# Changing a nanobody against a Cryptosporangium anti-anti-sigma factor

The target was an anti-anti-sigma factor from Cryptosporangium.

Target sequence: MKDEVRVDGERPEFVPHGDGPPPAAATVSVQNQGDADREAFALVTFVGEIDLGTAPALGDTVLRGTTEATAVVLDLSAVTFLDSAGVRLLDNLVHAYEGRGCVVRLVAPEHGVARFTLTLCAFRSDLVETTVSAARDSLN

Starting nanobody, numbered sequentially along the chain: QVQLQESGGGLVQAGGSLRLSCAASGSISSIDIGGWYRQAPGKQREFVAISHLGRQYYAGSVKGRFTISRDNAKNTVYLQMNSLEPEDTAVYYCNVRSGLDSYWGQGTQVTVSA

Predicted starting complex, target first:
Amino acid sequence: MKDEVRVDGERPEFVPHGDGPPPAAATVSVQNQGDADREAFALVTFVGEIDLGTAPALGDTVLRGTTEATAVVLDLSAVTFLDSAGVRLLDNLVHAYEGRGCVVRLVAPEHGVARFTLTLCAFRSDLVETTVSAARDSLN
Amino acid sequence: QVQLQESGGGLVQAGGSLRLSCAASGSISSIDIGGWYRQAPGKQREFVAISHLGRQYYAGSVKGRFTISRDNAKNTVYLQMNSLEPEDTAVYYCNVRSGLDSYWGQGTQVTVSA
């Protein structure tokens, strides 16, 4: 079973009910990866908008969901919007993980929304890979 | 190896509809995230729609007109495009994450004439 935590934006909205899950501005899920033959890590998958409205709850959820991890991959491949507040969140997460002695990598595919913004902000390119498998391989 | 093949593009008049398909073949176990992106000439590739964990996400410019869906038994992602406008003209790319790997299709041209 995959762990998923939904984070709604802080903007007011009315959402009609239906059979499907309610709309959300962003979600984040944490999946533990690895087995006897591979390095263990927590895969954190972000989907949707990372901005001023969503970033605080996303950050809290991610840090609480990864307290036991010694390696974390932050997968941004399904991020649909990333602004300066979102970059600040990612920077704060990196600092928190490095402070714990946890190795952290980010995944921002070529042509993805996150890659564009991270490049413009000169985010630490040594931490950013194009695929989850490349990020996993870089953990050694 | 996994290959993605987009199909269903073409020329259509404004107000018309197209359905894009993205069939994944090769050694693929499942589609975890399925998505569509597009790139108009001289512009950066932009997000169109993503399907993940039973949820769908759309760019504001296509919301209400486009619908992403998928058939997991066939490892295929679809994009139904209704009420097409000239500004929807672009090369549409499929993107799929399966396990730890992400794959891109080669793209299919969509042209919407006024």

All structures and shifts in binding described here were predicted by computer, not measured.

## 1. R55->G

In the starting design, the first baseline, the binder's R55 in CDR2 formed a salt bridge with target E4 and lay against T27 and the like-charged R6. With glycine there, computed binding went down. No reliable pose emerged, but losing the whole side chain may have loosened the loop as well as removing contacts.

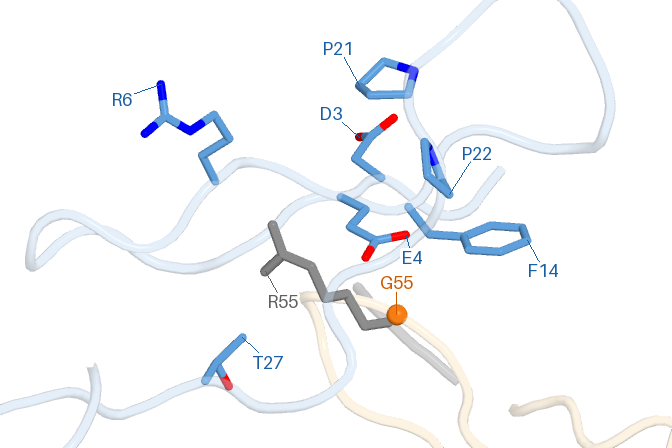
R55->G near target E4, R6 and T27, with the old side chain in gray, the new residue in orange and the target in blue. Each close-up shows one of several predicted models, with close polar atoms joined by dashes; the discussion ignores those that don't recur across predictions.

## 2. G54->R

The binder's neighbouring G54, which had no consistent contact with the target, became arginine. This variant came out about level with the baseline in the prediction and was not kept. The arginine found no lasting partner either, suggesting that this position lay outside the interface.

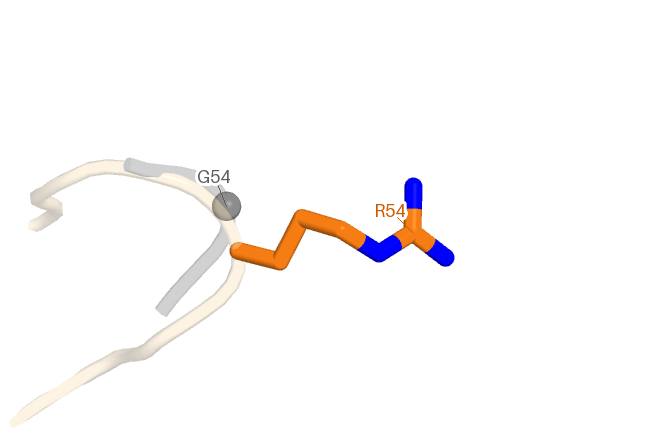
G54->R, with no target residue near enough to be drawn.

## 3. I50->H

Histidine replaced the binder's I50, a CDR2 residue resting on target A78. The variant fell behind in the prediction. It could not be placed on the target with confidence, so the cause is uncertain, but a polar ring probably made a poor partner for alanine's methyl group.

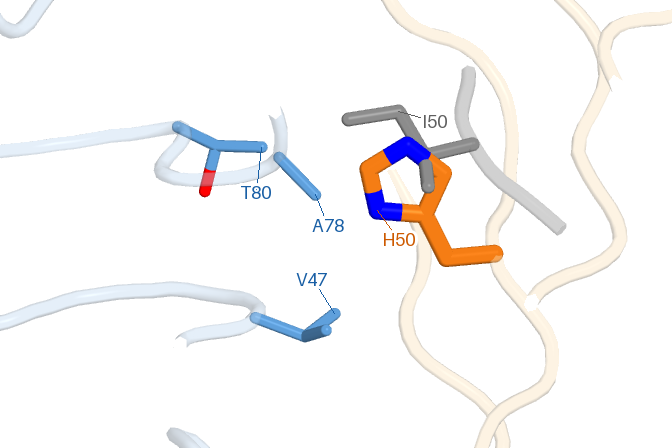
I50->H beside target V47, A78 and T80.

## 4. L53->I

The binder's L53 in CDR2, which leaned on target E4, was changed to its isomer isoleucine. Computed binding hardly moved, and the baseline stood. I53 only grazed E4, and the binder's R55 lost its salt bridge to that residue, a hint that the bridge contributed little.

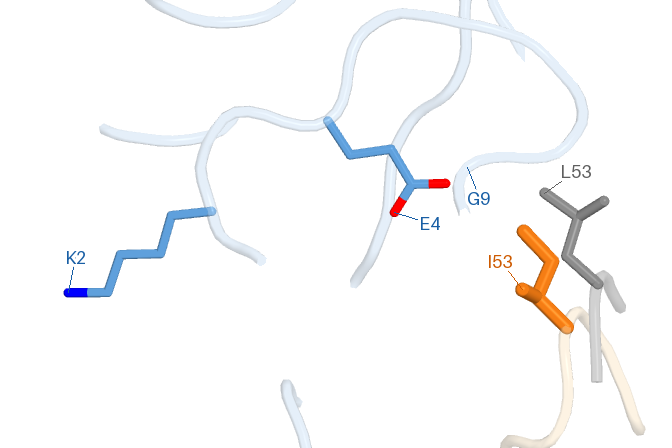
L53->I with target K2, E4 and G9.

## 5. L100->S

In CDR3, the binder's L100 nestled among target Q33, F41, V132 and R136. Changing it to serine sent computed binding down. There was no trustworthy pose to inspect, though a small polar side chain would be expected to cover the hydrophobic F41 and V132 much less well than leucine did.

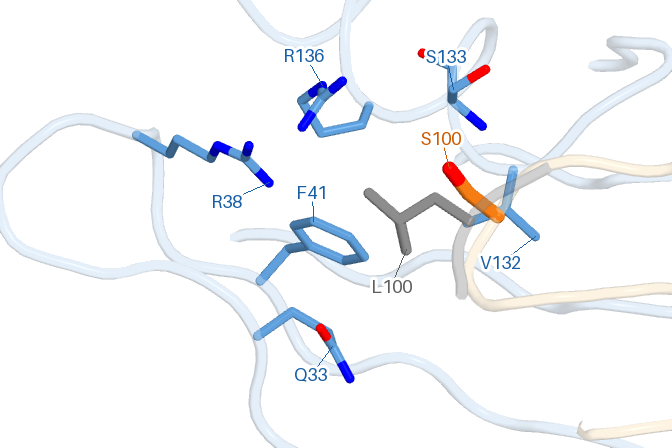
L100->S laid onto the baseline's pose, among target Q33, F41, V132 and R136.

## 6. L100->Y

The same leucine, with its contacts around target F41 and V132, next became tyrosine. The prediction put this variant roughly even with the baseline, so leucine stayed.

Y100 kept leucine's partners, hydrogen-bonded to target Q33, and met S133 through packing and a backbone-to-backbone hydrogen bond. Elsewhere, the binder's R55 lost its bridge to target E4. Taken with the serine result, this suggests that the site mainly rewarded hydrophobic bulk.

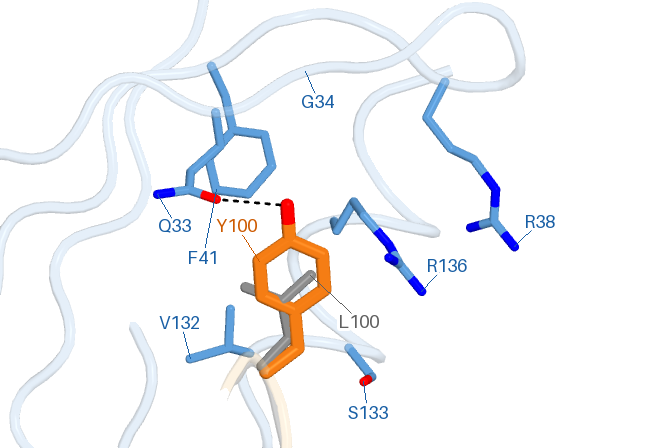
L100->Y among target Q33, F41, V132, S133 and R136.

## 7. Y57->N

The binder's Y57 in CDR2 hydrogen-bonded to target T27 and lay over V47 and G48. Asparagine in its place came out behind in the prediction, with no dependable pose. Asparagine can form hydrogen bonds but offers no broad, flat surface, so the missing ring was the likely cost.

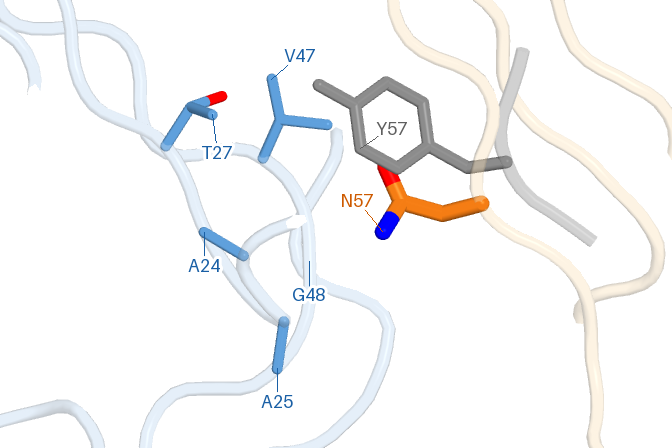
Y57->N near target T27, V47 and G48.

## 8. I50->V

Valine shortened the binder's I50, the residue against target A78, by one carbon. Computed binding stayed about the same, and the change was not adopted. V50 merely brushed target V47, A78 and T80, while the binder's L53 came away from E4. The position apparently tolerated a smaller aliphatic side chain more readily than histidine.

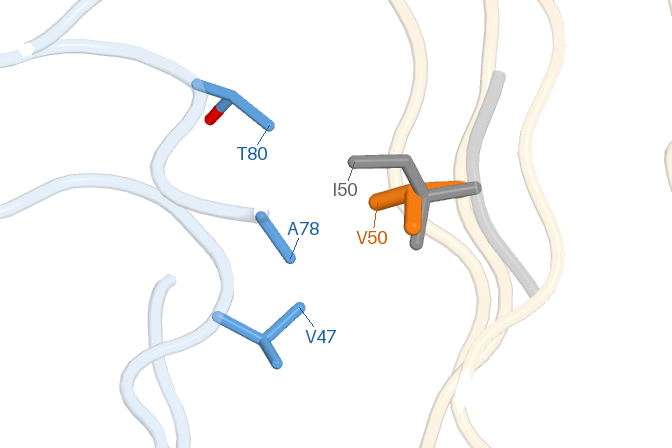
I50->V beside target V47, A78 and T80.

## 9. R55->A

Alanine replaced the binder's R55, which had bridged to target E4 while touching R6 and T27. The result was close to a tie in the prediction, leaving the baseline in place.

A55 made only faint contact with R6 and T27. The binder's H52 gained a hydrogen bond to target T27 and L53 settled against it, while binder D101 lost its hydrogen bond to target S133. Arginine thus seemed dispensable, and glycine's earlier penalty may have reflected backbone flexibility more than lost charge.

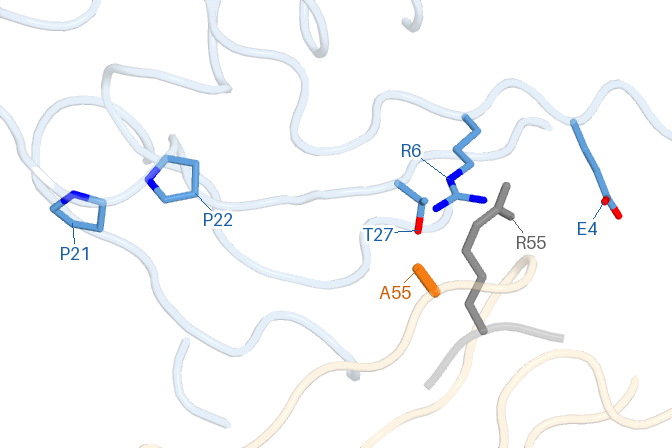
R55->A near target E4, R6 and T27.

## 10. Y57->F

This change removed the hydroxyl from the binder's Y57, which hydrogen-bonded to target T27 and covered V47 and G48. Computed binding went up sharply, and the variant became the baseline.

The pose shifted, with F57 lying against target A25, A26, T27, V47 and G48, and the binder's H52 now hydrogen-bonding to T27. Binder R45 left target H111, and both L53 and R55 let go of E4. This patch of small, mostly nonpolar residues probably suited a plain ring, which has no hydroxyl to strip of water on burial.

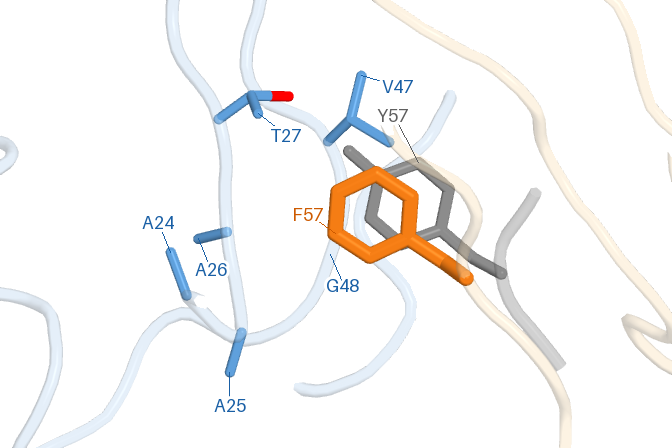
Y57->F against target A25, A26, T27, V47 and G48.

## 11. R55->E

In the shifted pose, the binder's R55 touched target T27 and hydrogen-bonded to the backbone of A26. Glutamate reversed its charge. The variant came out ahead in the prediction, and E55 joined F57 in the baseline.

E55 formed a salt bridge with target R6 and rested against R6, A24 and T27. The binder's I50 also reached target V47, and L53 reached E4 and T27. Pairing with R6, which arginine, alanine and glycine could not offer, plausibly explained the gain, along with the closer packing nearby.

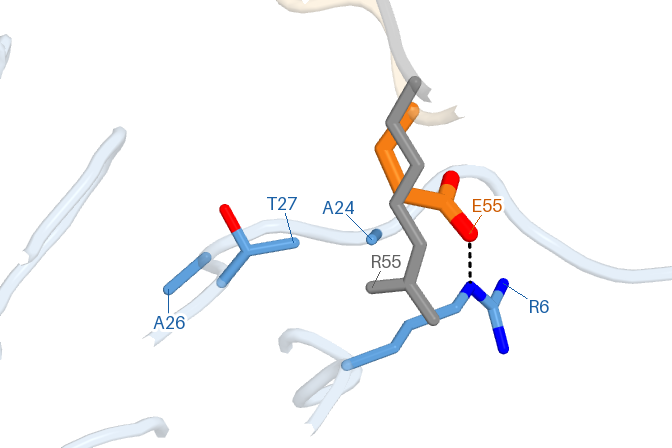
R55->E with target R6, A24, A26 and T27.

## 12. I33->R

In CDR1, the binder's I33 only skimmed target T45, V47 and A78. With arginine there, the variant came out far behind in the prediction.

R33 made a salt bridge with target D75, hydrogen-bonded to S77 and touched A78, while binder R97 gained packing against T45. However, the binder's F57 lost target T27, and L100 lost R136. The long, charged side chain may have disturbed those contacts, and D75 already had a partner in R97. New polar bonds do not necessarily pay for what they displace.

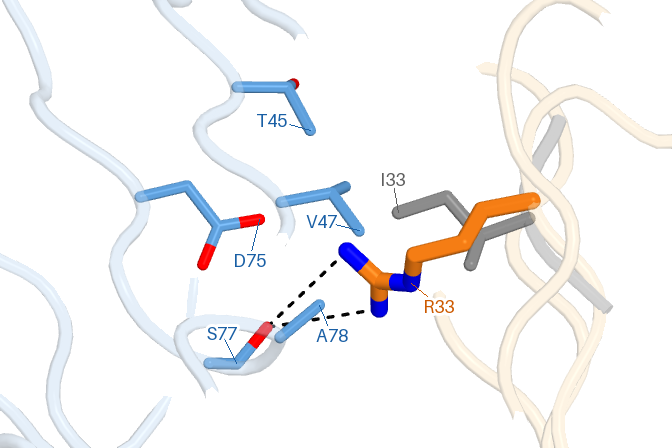
I33->R near target T45, V47, D75, S77 and A78.

## 13. R97->L

The binder's R97 in CDR3 held a salt bridge with target D75 and a hydrogen bond to T45. Substituting leucine lowered computed binding steeply. The model settled on no convincing pose, but leucine can make neither interaction and would presumably have left the aspartate without a countercharge.

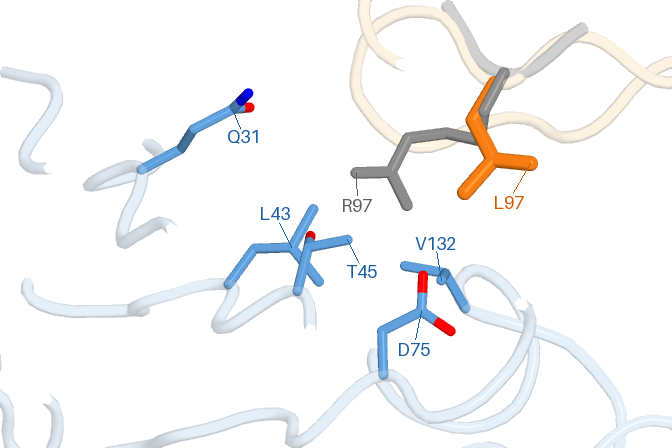
R97->L near target L43, T45 and D75.

## 14. L53->R

Arginine took the place of the binder's L53, which by now lay against target E4 and T27. The prediction put this variant far behind the baseline.

R53 formed a salt bridge with E4, and the binder's framework residue W104 gained contact with target H111. Meanwhile, binder I50 parted from target V47, and H52 lost its hydrogen bond to T27. The bridge was probably poor compensation for a looser fit across CDR2.

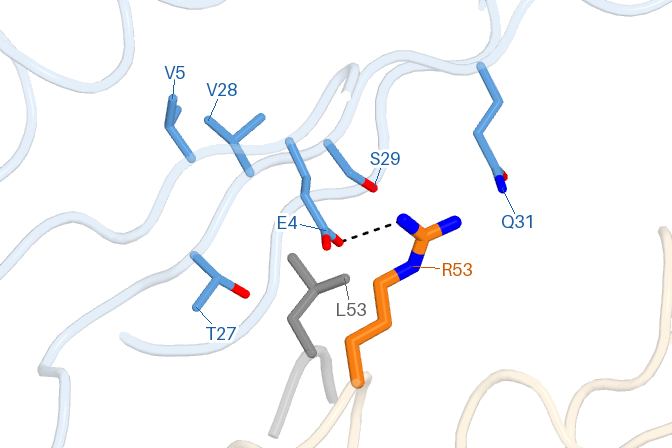
L53->R beside target E4, T27 and S29.

## 15. R97->P

The binder's R97, partner to target D75 and T45, was changed to proline. Computed binding dropped a long way, and the pose was too uncertain to interpret. Proline may have distorted CDR3, but since leucine also fared badly, the simplest reading is that arginine's polar interactions mattered.

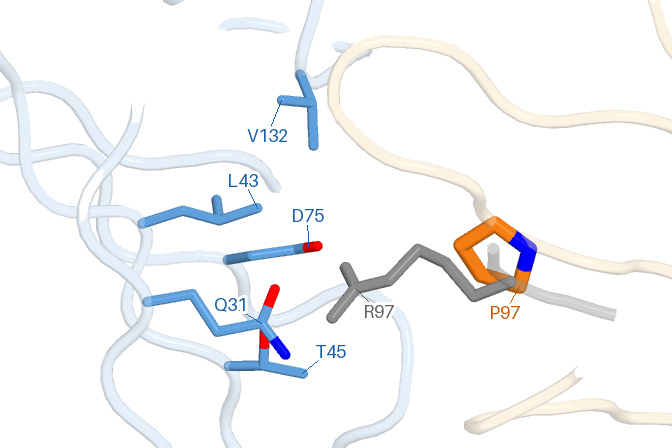
R97->P near target L43, T45 and D75.

## 16. F57->Y

This variant restored the hydroxyl to the binder's F57, whose ring covered target A25, A26, T27, V47 and G48. It came out far behind in the prediction.

Y57 kept most of that packing but engaged T27 through hydrogen bonding, including to its backbone. The binder's I50 lost target V47, and E55 lost T27. Phenylalanine had now been strongly favored in two backgrounds, suggesting that accommodating the hydroxyl cost more than its bonds returned.

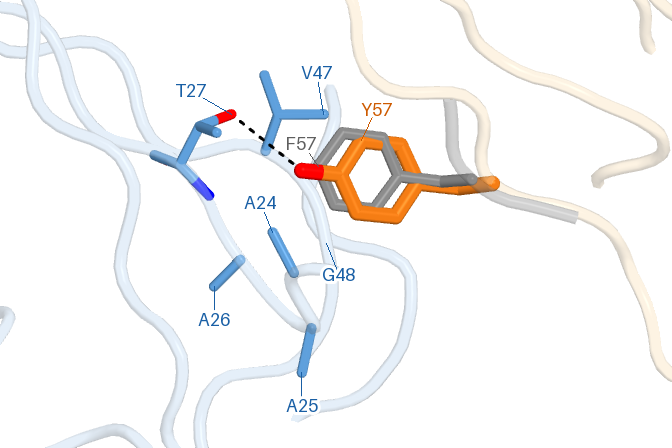
F57->Y against target A25, A26, T27, V47 and G48.

## 17. L53->T

Threonine, smaller and more polar, replaced the binder's L53 against target E4 and T27. Computed binding went down by a wide margin.

T53 scarcely reached T27, and the binder's I50 lost contact with target V47. Together with the arginine result, this pointed to a need for a fairly large nonpolar side chain. The neutral isoleucine variant fitted that reading, although it was tested before the pose shifted.

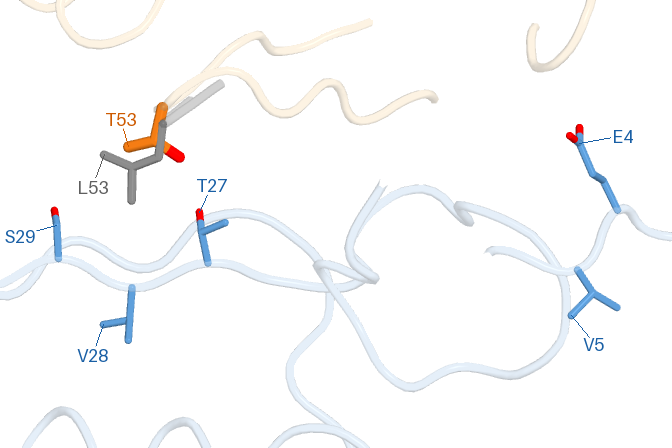
L53->T beside target E4, T27 and S29.

## 18. I33->V

The binder's I33, in glancing contact with target T45, V47 and A78, was trimmed to valine. The variant came out ahead in the prediction and became the baseline.

V33 sat against V47. The binder's H52 added packing on target T27 and a hydrogen bond to S29, which L53 now touched too. A smaller side chain may have let CDR1 and CDR2 seat more closely, where the bulky arginine had disrupted the fit.

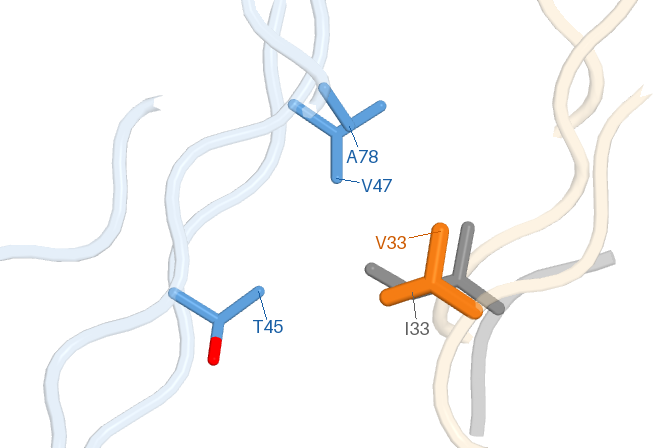
I33->V with target T45, V47 and A78.

## The final design and what the target favors

The best design carried I33->V, R55->E and Y57->F. It came out far ahead of the start in the prediction, with a confidently modelled interface.

Final sequence: QVQLQESGGGLVQAGGSLRLSCAASGSISSIDVGGWYRQAPGKQREFVAISHLGEQFYAGSVKGRFTISRDNAKNTVYLQMNSLEPEDTAVYYCNVRSGLDSYWGQGTQVTVSA

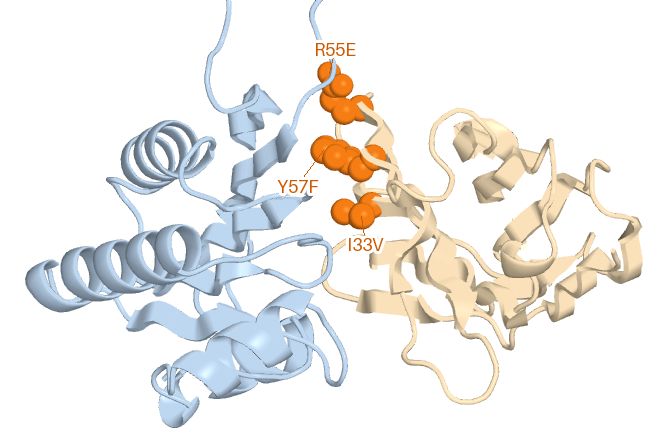
The whole final complex, with the target in pale blue, the binder in pale orange and the side chains that differ from the start as orange spheres.

The predictions favored a binder whose CDR2 fitted closely around target T27 and V47. That meant phenylalanine at binder position 57, glutamate at 55 facing target R6, and aliphatic side chains at 50 and 53, supported by a small valine at 33 in CDR1. The binder's H52 hydrogen-bonded to target T27 and S29, and its framework F47 rested on target T80, though neither was varied.

In CDR3, the predictions favored arginine at 97 for target D75 and T45, and a large hydrophobic side chain at 100, leucine or tyrosine, for the patch around target F41 and V132.

They disfavored tyrosine or asparagine at binder position 57, glycine at 55, histidine at 50, threonine at 53, serine at 100, and leucine or proline at 97. Arginine at 33 or 53 was also costly in the model: each gained a salt bridge while contacts elsewhere came apart.